# Recognition of the acetolactate synthase 2 small subunit by an antibody Fv

The starting design is an antibody Fv that sits across the β-strands of the acetolactate synthase 2 small subunit and reaches onto a helix. Its third heavy-chain loop, CDR-H3, lies on the strands, its first two heavy-chain loops meet the helix, and its light chain adds further contacts. All the structures and binding effects described here come from computation, and none has been measured.

Target sequence: MKTKQYNFMIKAYYRLGVLERMLRVIRHRGGYIHQMQMAESGAETLELSLTLSTERPPELLQAQLNKLVDVITTEIAPK

Starting design: VH: EVQLVESGPGLVKPSETLSLTCTVSRFSIKYQAMTWIRQPPGKGLEWIGGINSGGNIYYSSWAKSRVTISVDTSKNQFSLKLSSVTAADTAVYYCARISPFPFLNSDPQDLWGQGTLVTVSS VL: DIQMTQSPSSLSASVGDRVTITCQSIKSSERVFLGWYQQKPGKAPKLLIYEASNLQSGVPSRFSGSGSGTDFTLTISSLQPEDFATYYCAGIIYKRLLLTFGQGTKVEIK

Modelled complex:
């Protein structure tokens, strides 16, 4: 059985605990992470690229991530 | 290959509504930041409004009272209506995809349509 | 809305000259990301520089951007004939998709 995978891309301010808060939201909202890459992207910002699967509409996870105070924006593409 | 194509009538009468559609191919507009920008002949670029990647619609302060932006994800279309037009609304109208993620994506993050001229004239 | 002030409005220069264009934004409580665009007559704008100083893929290295906060500069280190164009700075607050262009700088080659 094949679960649909999505590529999530998150840009955030690079502040203490931001990575943990993003990962907590993903776990709490039913996201299963298959691959993750993080890089500092200049001027105190962080880019996080994730391949994840979820049984829920991925836009619900996107909306929750975008509510985080340090998250600038989240984009999604189907795998 | 062309990925964003603006379409609509090239001539609109004063006081009527200007309607434009951006038809997108090769990628889905769902989850994408899409925007409308215009340029009056011989003048600079002017942001009208758009939809962010979370699905929220925003307008420039001048556009709020006259502009409606909408999305039809099933047709992959991004649309603009501008009411009560005057000669000052004569411009080339662009749709564009704006993305903050050039680092982790090899594709261009900034895509513009070719633009369509809309003339407001009696 | 963000306010962007760009100068000069036009300039003339010779091939090989160093060209500098400036852009100033008002202070904002939200982070403003700055881009530089090139537009040739009859064409859509093309992104040159994103996040003030990062060169877009495929853009010649003679283009560079600098600055932070409210003051930003685009530099063309050695002007080429194909650089005849109008240049715009653009300020973006991504969280609210708030976008503003400067008024443009027309670069004319002698």
């Amino acid at each position: 059985m094949k679960t649909k995978q999505y590529n999530f891309m998150i840009k955030a301010y690079y502040r203490l605990g931001v990575l943990e808060r993003m990962l907590r939201v993903i776990r709490h909202r039913g996201g299963y992470i298959h691959q993750m890459q993080m890089a500092e992207s200049g001027a105190e910002t962080l880019e996080l690229s994730l391949t994840l699967s979820t049984e829920r509409p991925p836009e619900l996870l996107q909306a929750q991530l975008n509510k985080l105070v340090d998250v600038i924006t989240t984009e999604i593409a189907p795998k | 290959e062309v990925q964003l194509v603006e379409s609509g009538p090239g001539l609109v009468k004063p006081s009527e509504t200007l309607s434009l559609t951006c038809t997108v191919s090769r990628f889905s507009i769902k989850y994408q930041a899409m925007t409308w920008i215009r340029q009056p002949p011989g003048k600079g670029l002017e942001w009208i409004g758009g939809i962010n990647s979370g699905g929220n619609i925003y307008y420039s302060s001048w556009a709020k009272s006259r502009v409606t932006i909408s999305v039809d994800t099933s047709k992959n279309q991004f649309s603009l209506k501008l009411s009560s037009v005057t000669a000052a609304d004569t411009a080339v109208y662009y749709c564009a995809r704006i993305s903050p993620f050039p680092f982790l994506n090899s594709d261009p993050q900034d895509l513009w349509g070719q633009g369509t001229l809309v003339t407001v004239s009696s | 809305d963000i306010q962007m002030t760009q100068s000069p409005s036009s300039l003339s220069a010779s091939v090989g000259d160093r060209v500098t264009i400036t852009c100033q934004s008002i202070k904002s409580s939200e982070r403003v990301f700055l881009g530089w665009y090139q537009q040739k007559p009859g064409k859509a704008p093309k992104l040159l520089i994103y996040e003030a100083s990062n060169l877009q893929s495929g853009v010649p290295s003679r283009f560079s951007g600098s600055g932070s906060g409210t003051d930003f500069t685009l530099t063309i280190s050695s002007l080429q004939p194909e650089d005849f164009a109008t240049y715009y700075c653009a300020g973006i607050i991504y969280k609210r998709l708030l976008l503003t262009f400067g008024q443009g700088t027309k670069v004319e080659i002698k």

Binder residues are marked HC (heavy chain) or LC (light chain), and unmarked residues belong to the target. Numbering is sequential along each chain. Each step alters the current lead, the best design up to that point, and is judged against it.

## 1. HC Y31→M / LC E51→P

HC Y31 rests against P58, E59 and I76 and hydrogen-bonds to E59. LC E51 forms a salt bridge with K11, close to the like-charged E47.

When these swaps are introduced, the predicted complex is far weaker, and they are dropped. The variant has no reliable placement. Losing either polar link could be responsible, as could backbone strain from proline.

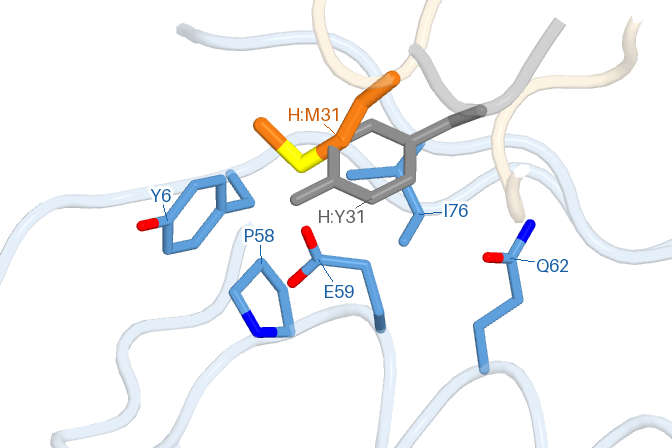
HC Y31→M near target P58, E59 and I76, with the old side chain gray, the new one orange and the target's residues blue. The close-ups each come from a single predicted structure, whose polar contacts are dashed; the text goes by what most predictions agree on, which may be fewer bonds.

## 2. HC F101→R / HC F103→L

The ring of HC F101 lies against M9, I10, K11, T73 and E75, while HC F103 covers A39 and E47.

Predicted binding, given these swaps, drops steeply, so the starting design stays. No dependable binding mode emerges. Arginine may be a poor substitute for a ring lying on methionine and the carbon stems of polar side chains, though either swap could contribute.

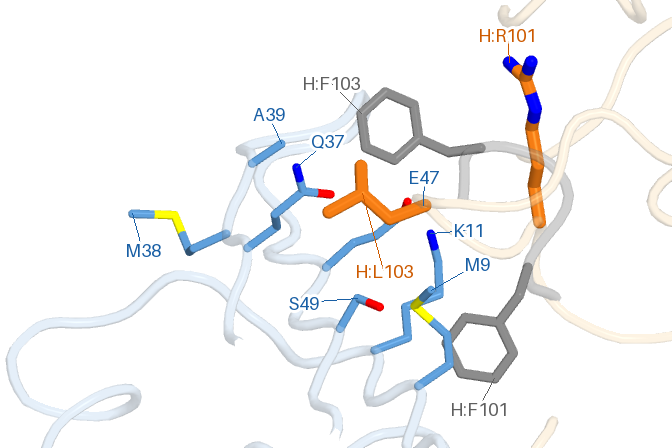
HC F101→R / HC F103→L with target M9, K11, A39 and E47.

## 3. HC I98→V / HC F101→M

This step shortens HC I98, which only grazes E75, and puts a flexible hydrophobic chain in place of HC F101 over M9, I10 and K11.

Should both swaps be made, recognition is expected to deteriorate, and neither is kept. The variant's position is uncertain, but the result suggests that shape matters here as well as hydrophobicity.

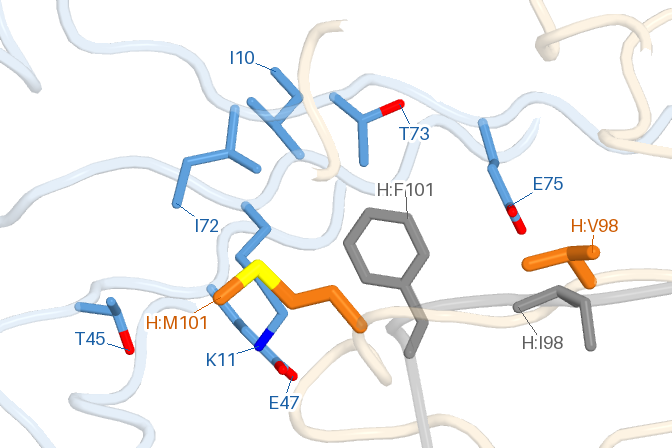
HC I98→V / HC F101→M laid onto the earlier design's pose, with target I10, K11, T73 and E75.

## 4. HC M34→L

HC M34, in CDR-H1, has no lasting contact with the target.

When leucine is introduced, the modelled complex is about as tight as before, and the current lead stands. Leucine also stays clear of the target, which probably explains why this conservative swap matters little.

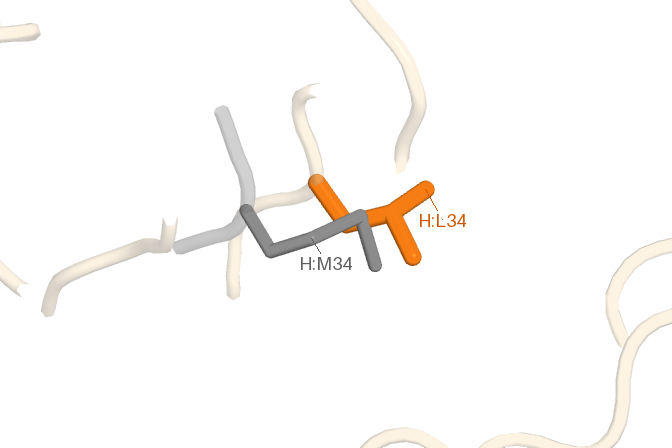
HC M34→L, with no target residue near enough to draw.

## 5. HC S99→D / HC P100→E

HC S99 hydrogen-bonds to E75. HC P100 touches K11 and T73, and its backbone hydrogen-bonds to K11.

Computed binding, given the two acids, drops, and they are set aside. Their contacts cannot be assigned with confidence. Repulsion from E75 is one plausible cause, and loss of proline's rigidity is another.

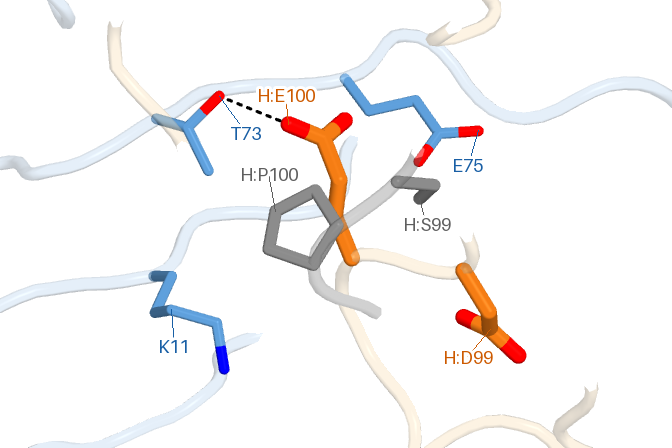
HC S99→D / HC P100→E beside target K11, T73 and E75.

## 6. HC P100→K / HC F101→N

HC P100 and HC F101, which both lean on K11 and T73, become polar.

Should this pair be introduced, predicted recognition will deteriorate, so the current lead is unchanged. The variant finds no clear seat on the target, perhaps because the loop gives up both stiffness and nonpolar surface.

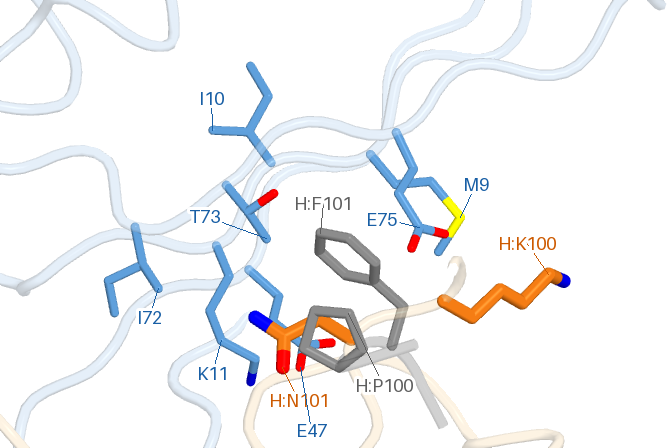
HC P100→K / HC F101→N laid onto the earlier design's pose, with target M9, K11, T73 and E75.

## 7. HC L104→Y / HC N105→D

HC L104 lies against M9, E47 and S49, whereas HC N105 makes no persistent contact.

When these swaps are introduced, the predicted complex is scarcely different in strength, and they are not retained. Neither new residue holds the target. HC P100 loses its bond to K11 and HC F103 leaves E47, while the backbone of LC R31 gains a hydrogen bond to Y13. The contacts do not fully explain why the losses cost so little.

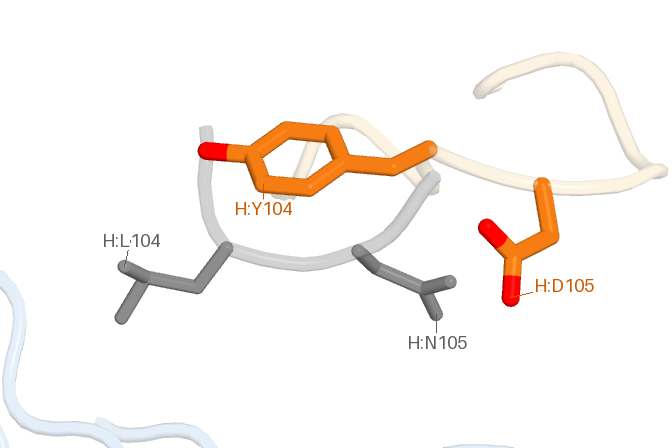
HC L104→Y / HC N105→D, with the old binder laid onto the new pose and no target residue near enough to draw.

## 8. HC G54→I / HC N105→S

HC G54 just brushes Q62 on the target helix, and HC N105 is unengaged.

Predicted binding, given both swaps, rises, and the variant becomes the current lead. Isoleucine settles against Q62, and serine skims M9. Elsewhere, E75 gains contact with HC Q32, a hydrogen bond to the HC A33 backbone and a salt bridge with HC R97, while HC L104 leaves M9 and LC K95 loses its bond to V71. Filling space beside the helix and giving E75 more partners probably help, although neither swap can be credited alone.

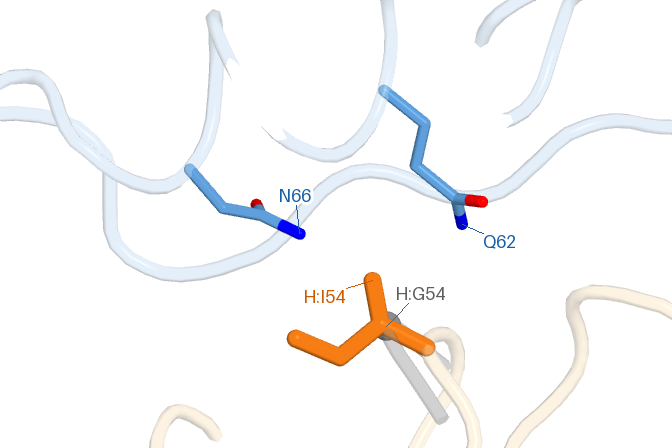
HC G54→I beside target Q62 and N66.

## 9. HC F103→T

In the current lead, HC F103 rests on S41 and E47, and its backbone hydrogen-bonds to E47.

Should threonine replace it, recognition is expected to continue essentially unaltered, so the swap is not adopted. Threonine keeps the backbone bond and adds its own hydrogen bond to E47, but some contacts elsewhere lapse, including the HC R97 salt bridge. The ring appears dispensable here.

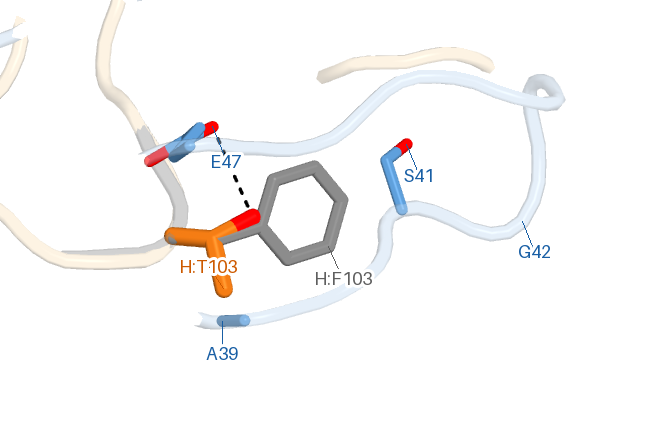
HC F103→T with target A39, S41, G42 and E47.

## 10. HC Q32→P / HC F101→L

HC Q32 touches E75 and hydrogen-bonds to the I76 backbone. HC F101 spans M9, I10, K11, E47, T73 and E75.

When these swaps are introduced, the modelled complex is weaker, and they are discarded. Proline disengages, and leucine keeps the ring's partners except E47. Despite some gains elsewhere, HC Y31, HC A33 and HC P100 lose hydrogen bonds. Proline may distort CDR-H1, and leucine may cover the strands less well.

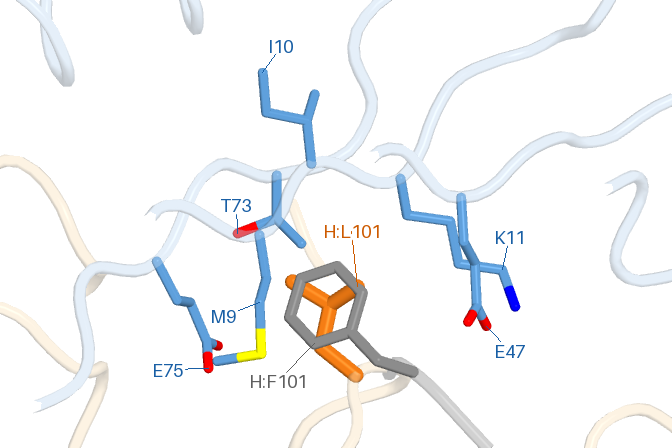
HC F101→L among target M9, I10, K11, E47, T73 and E75.

## 11. LC Y94→K

LC Y94, in CDR-L3, lies against K11 in the current lead.

Computed binding, given this single swap, drops sharply, and tyrosine stays. The variant cannot be placed reliably. An aromatic ring suits the long side chain of K11, whereas a lysine probably forfeits that fit and repels its charge.

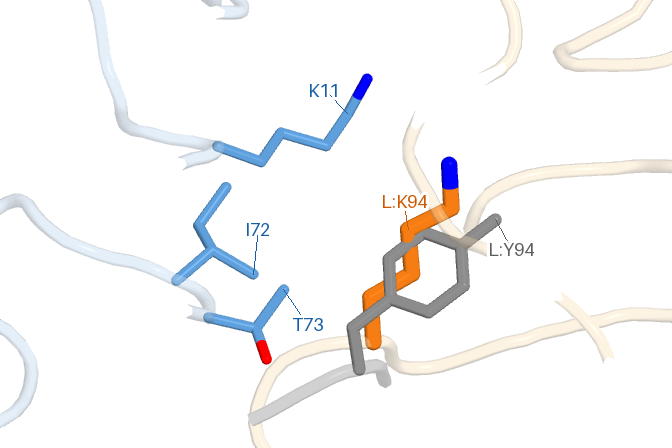
LC Y94→K near target K11, I72 and T73.

## 12. HC F103→K

The ring of HC F103, on S41 and E47, gives way to a long basic side chain.

Should this swap be made, predicted recognition will improve, and the variant takes over as the current lead. Lysine preserves both contacts and the backbone bond to E47. LC E51 gains a hydrogen bond to S41, while backbone bonds from HC A33 and LC R31 lapse. Since threonine brings no gain, positive charge near E47 is a likely benefit, though no salt bridge appears.

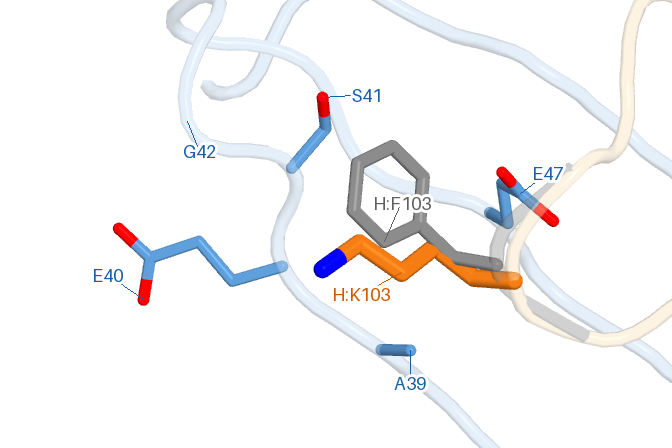
HC F103→K with target A39, E40, S41 and E47.

## 13. HC Q32→R / HC S99→N

HC Q32 now only skims E75 and I76, and HC S99 has no stable target partner.

When both swaps are introduced, the predicted complex is tighter, making this the current lead. Arginine lies against E75, while asparagine stays off the target. The acidic HC D107 also comes close to E75. The added positive charge may favor this acidic neighborhood, but an effect of asparagine on loop shape cannot be excluded.

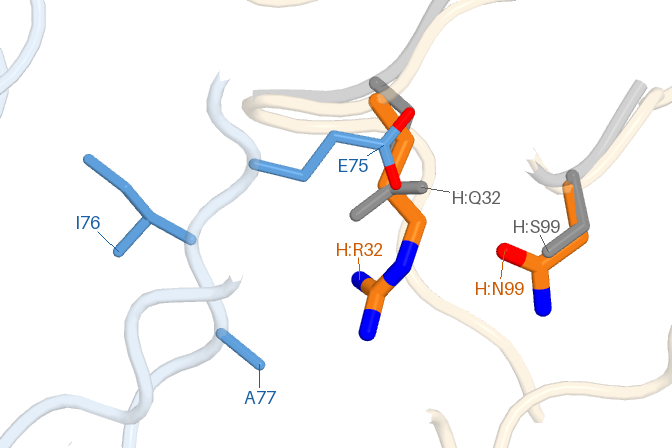
HC Q32→R / HC S99→N near target E75, I76 and A77.

## 14. HC R97→K / HC F101→L

HC R97 forms a salt bridge with E75, and HC F101 still reaches from M9 across to T73 and E75.

Modelled binding, given these swaps, drops heavily, and the current lead holds. Lysine merely grazes E75, and leucine loses T73 and E75. The binder probably loosens its grip on that strand.

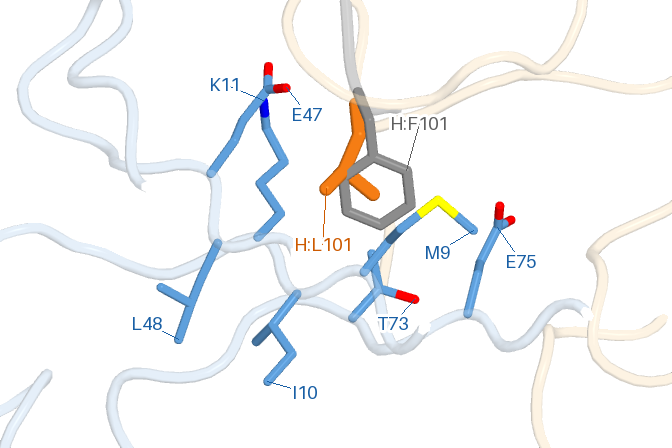
HC F101→L with target M9, I10, K11, E47, T73 and E75.

## 15. HC R97→P

HC R97, the salt-bridge partner of E75, is changed alone.

Should proline replace it, recognition is predicted to continue much as before, and arginine is kept. Proline makes no lasting target contact, so the bridge seems expendable. This points to HC F101→L as the likelier cause of the loss in step 14, although HC R97→K is never tested alone.

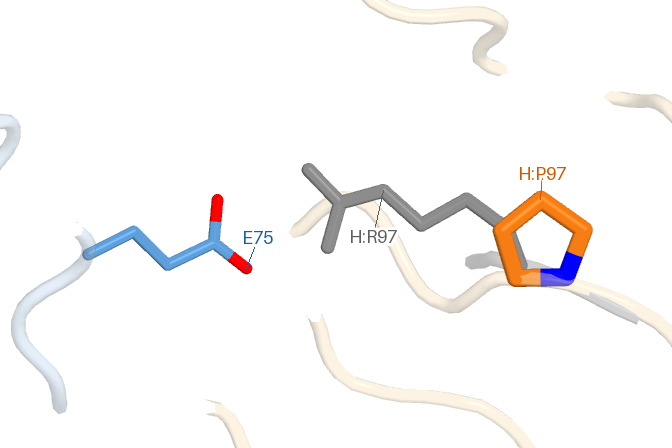
HC R97→P with target E75.

## The resulting design

The best design is that of step 13, carrying HC Q32→R / HC G54→I / HC S99→N / HC F103→K / HC N105→S. It is predicted to bind far better than the start, and its interface is modelled with confidence.

Final design: VH: EVQLVESGPGLVKPSETLSLTCTVSRFSIKYRAMTWIRQPPGKGLEWIGGINSIGNIYYSSWAKSRVTISVDTSKNQFSLKLSSVTAADTAVYYCARINPFPKLSSDPQDLWGQGTLVTVSS VL: DIQMTQSPSSLSASVGDRVTITCQSIKSSERVFLGWYQQKPGKAPKLLIYEASNLQSGVPSRFSGSGSGTDFTLTISSLQPEDFATYYCAGIIYKRLLLTFGQGTKVEIK

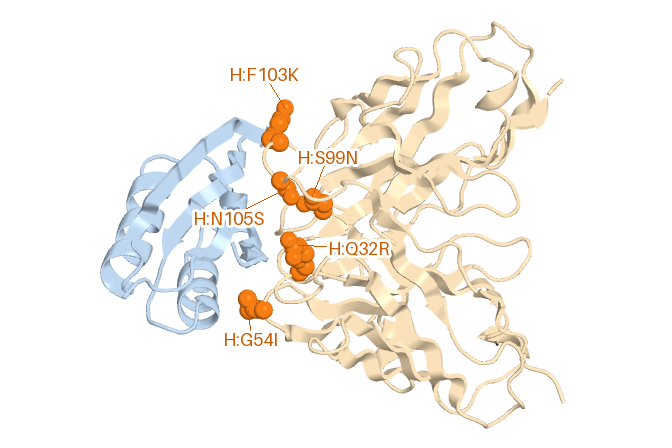
The whole final complex, with the target pale blue, the binder pale orange and the side chains that differ from the start as orange spheres.

## What this target wants from a binder

The predictions favor aromatic rings around K11: tyrosine at LC 94, which also meets I72, and phenylalanine at HC 101, spanning the strands from M9 to E75. Every replacement of HC F101 fares worse, though each comes with a second swap.

Near the target's acids, they favor lysine at HC 103 beside E47 and, on the evidence of paired swaps, arginine at HC 32 beside E75. Isoleucine at HC 54, against Q62, has similarly shared support. HC Y31, HC P100 and LC E51 seem worth keeping for their bonds to E59 and K11. HC R97 and HC L104 touch the target, yet can be replaced at little predicted cost.

The predictions disfavor lysine at LC 94, a pair of acids at HC 99 and HC 100, and nonaromatic side chains at HC 101, even hydrophobic ones.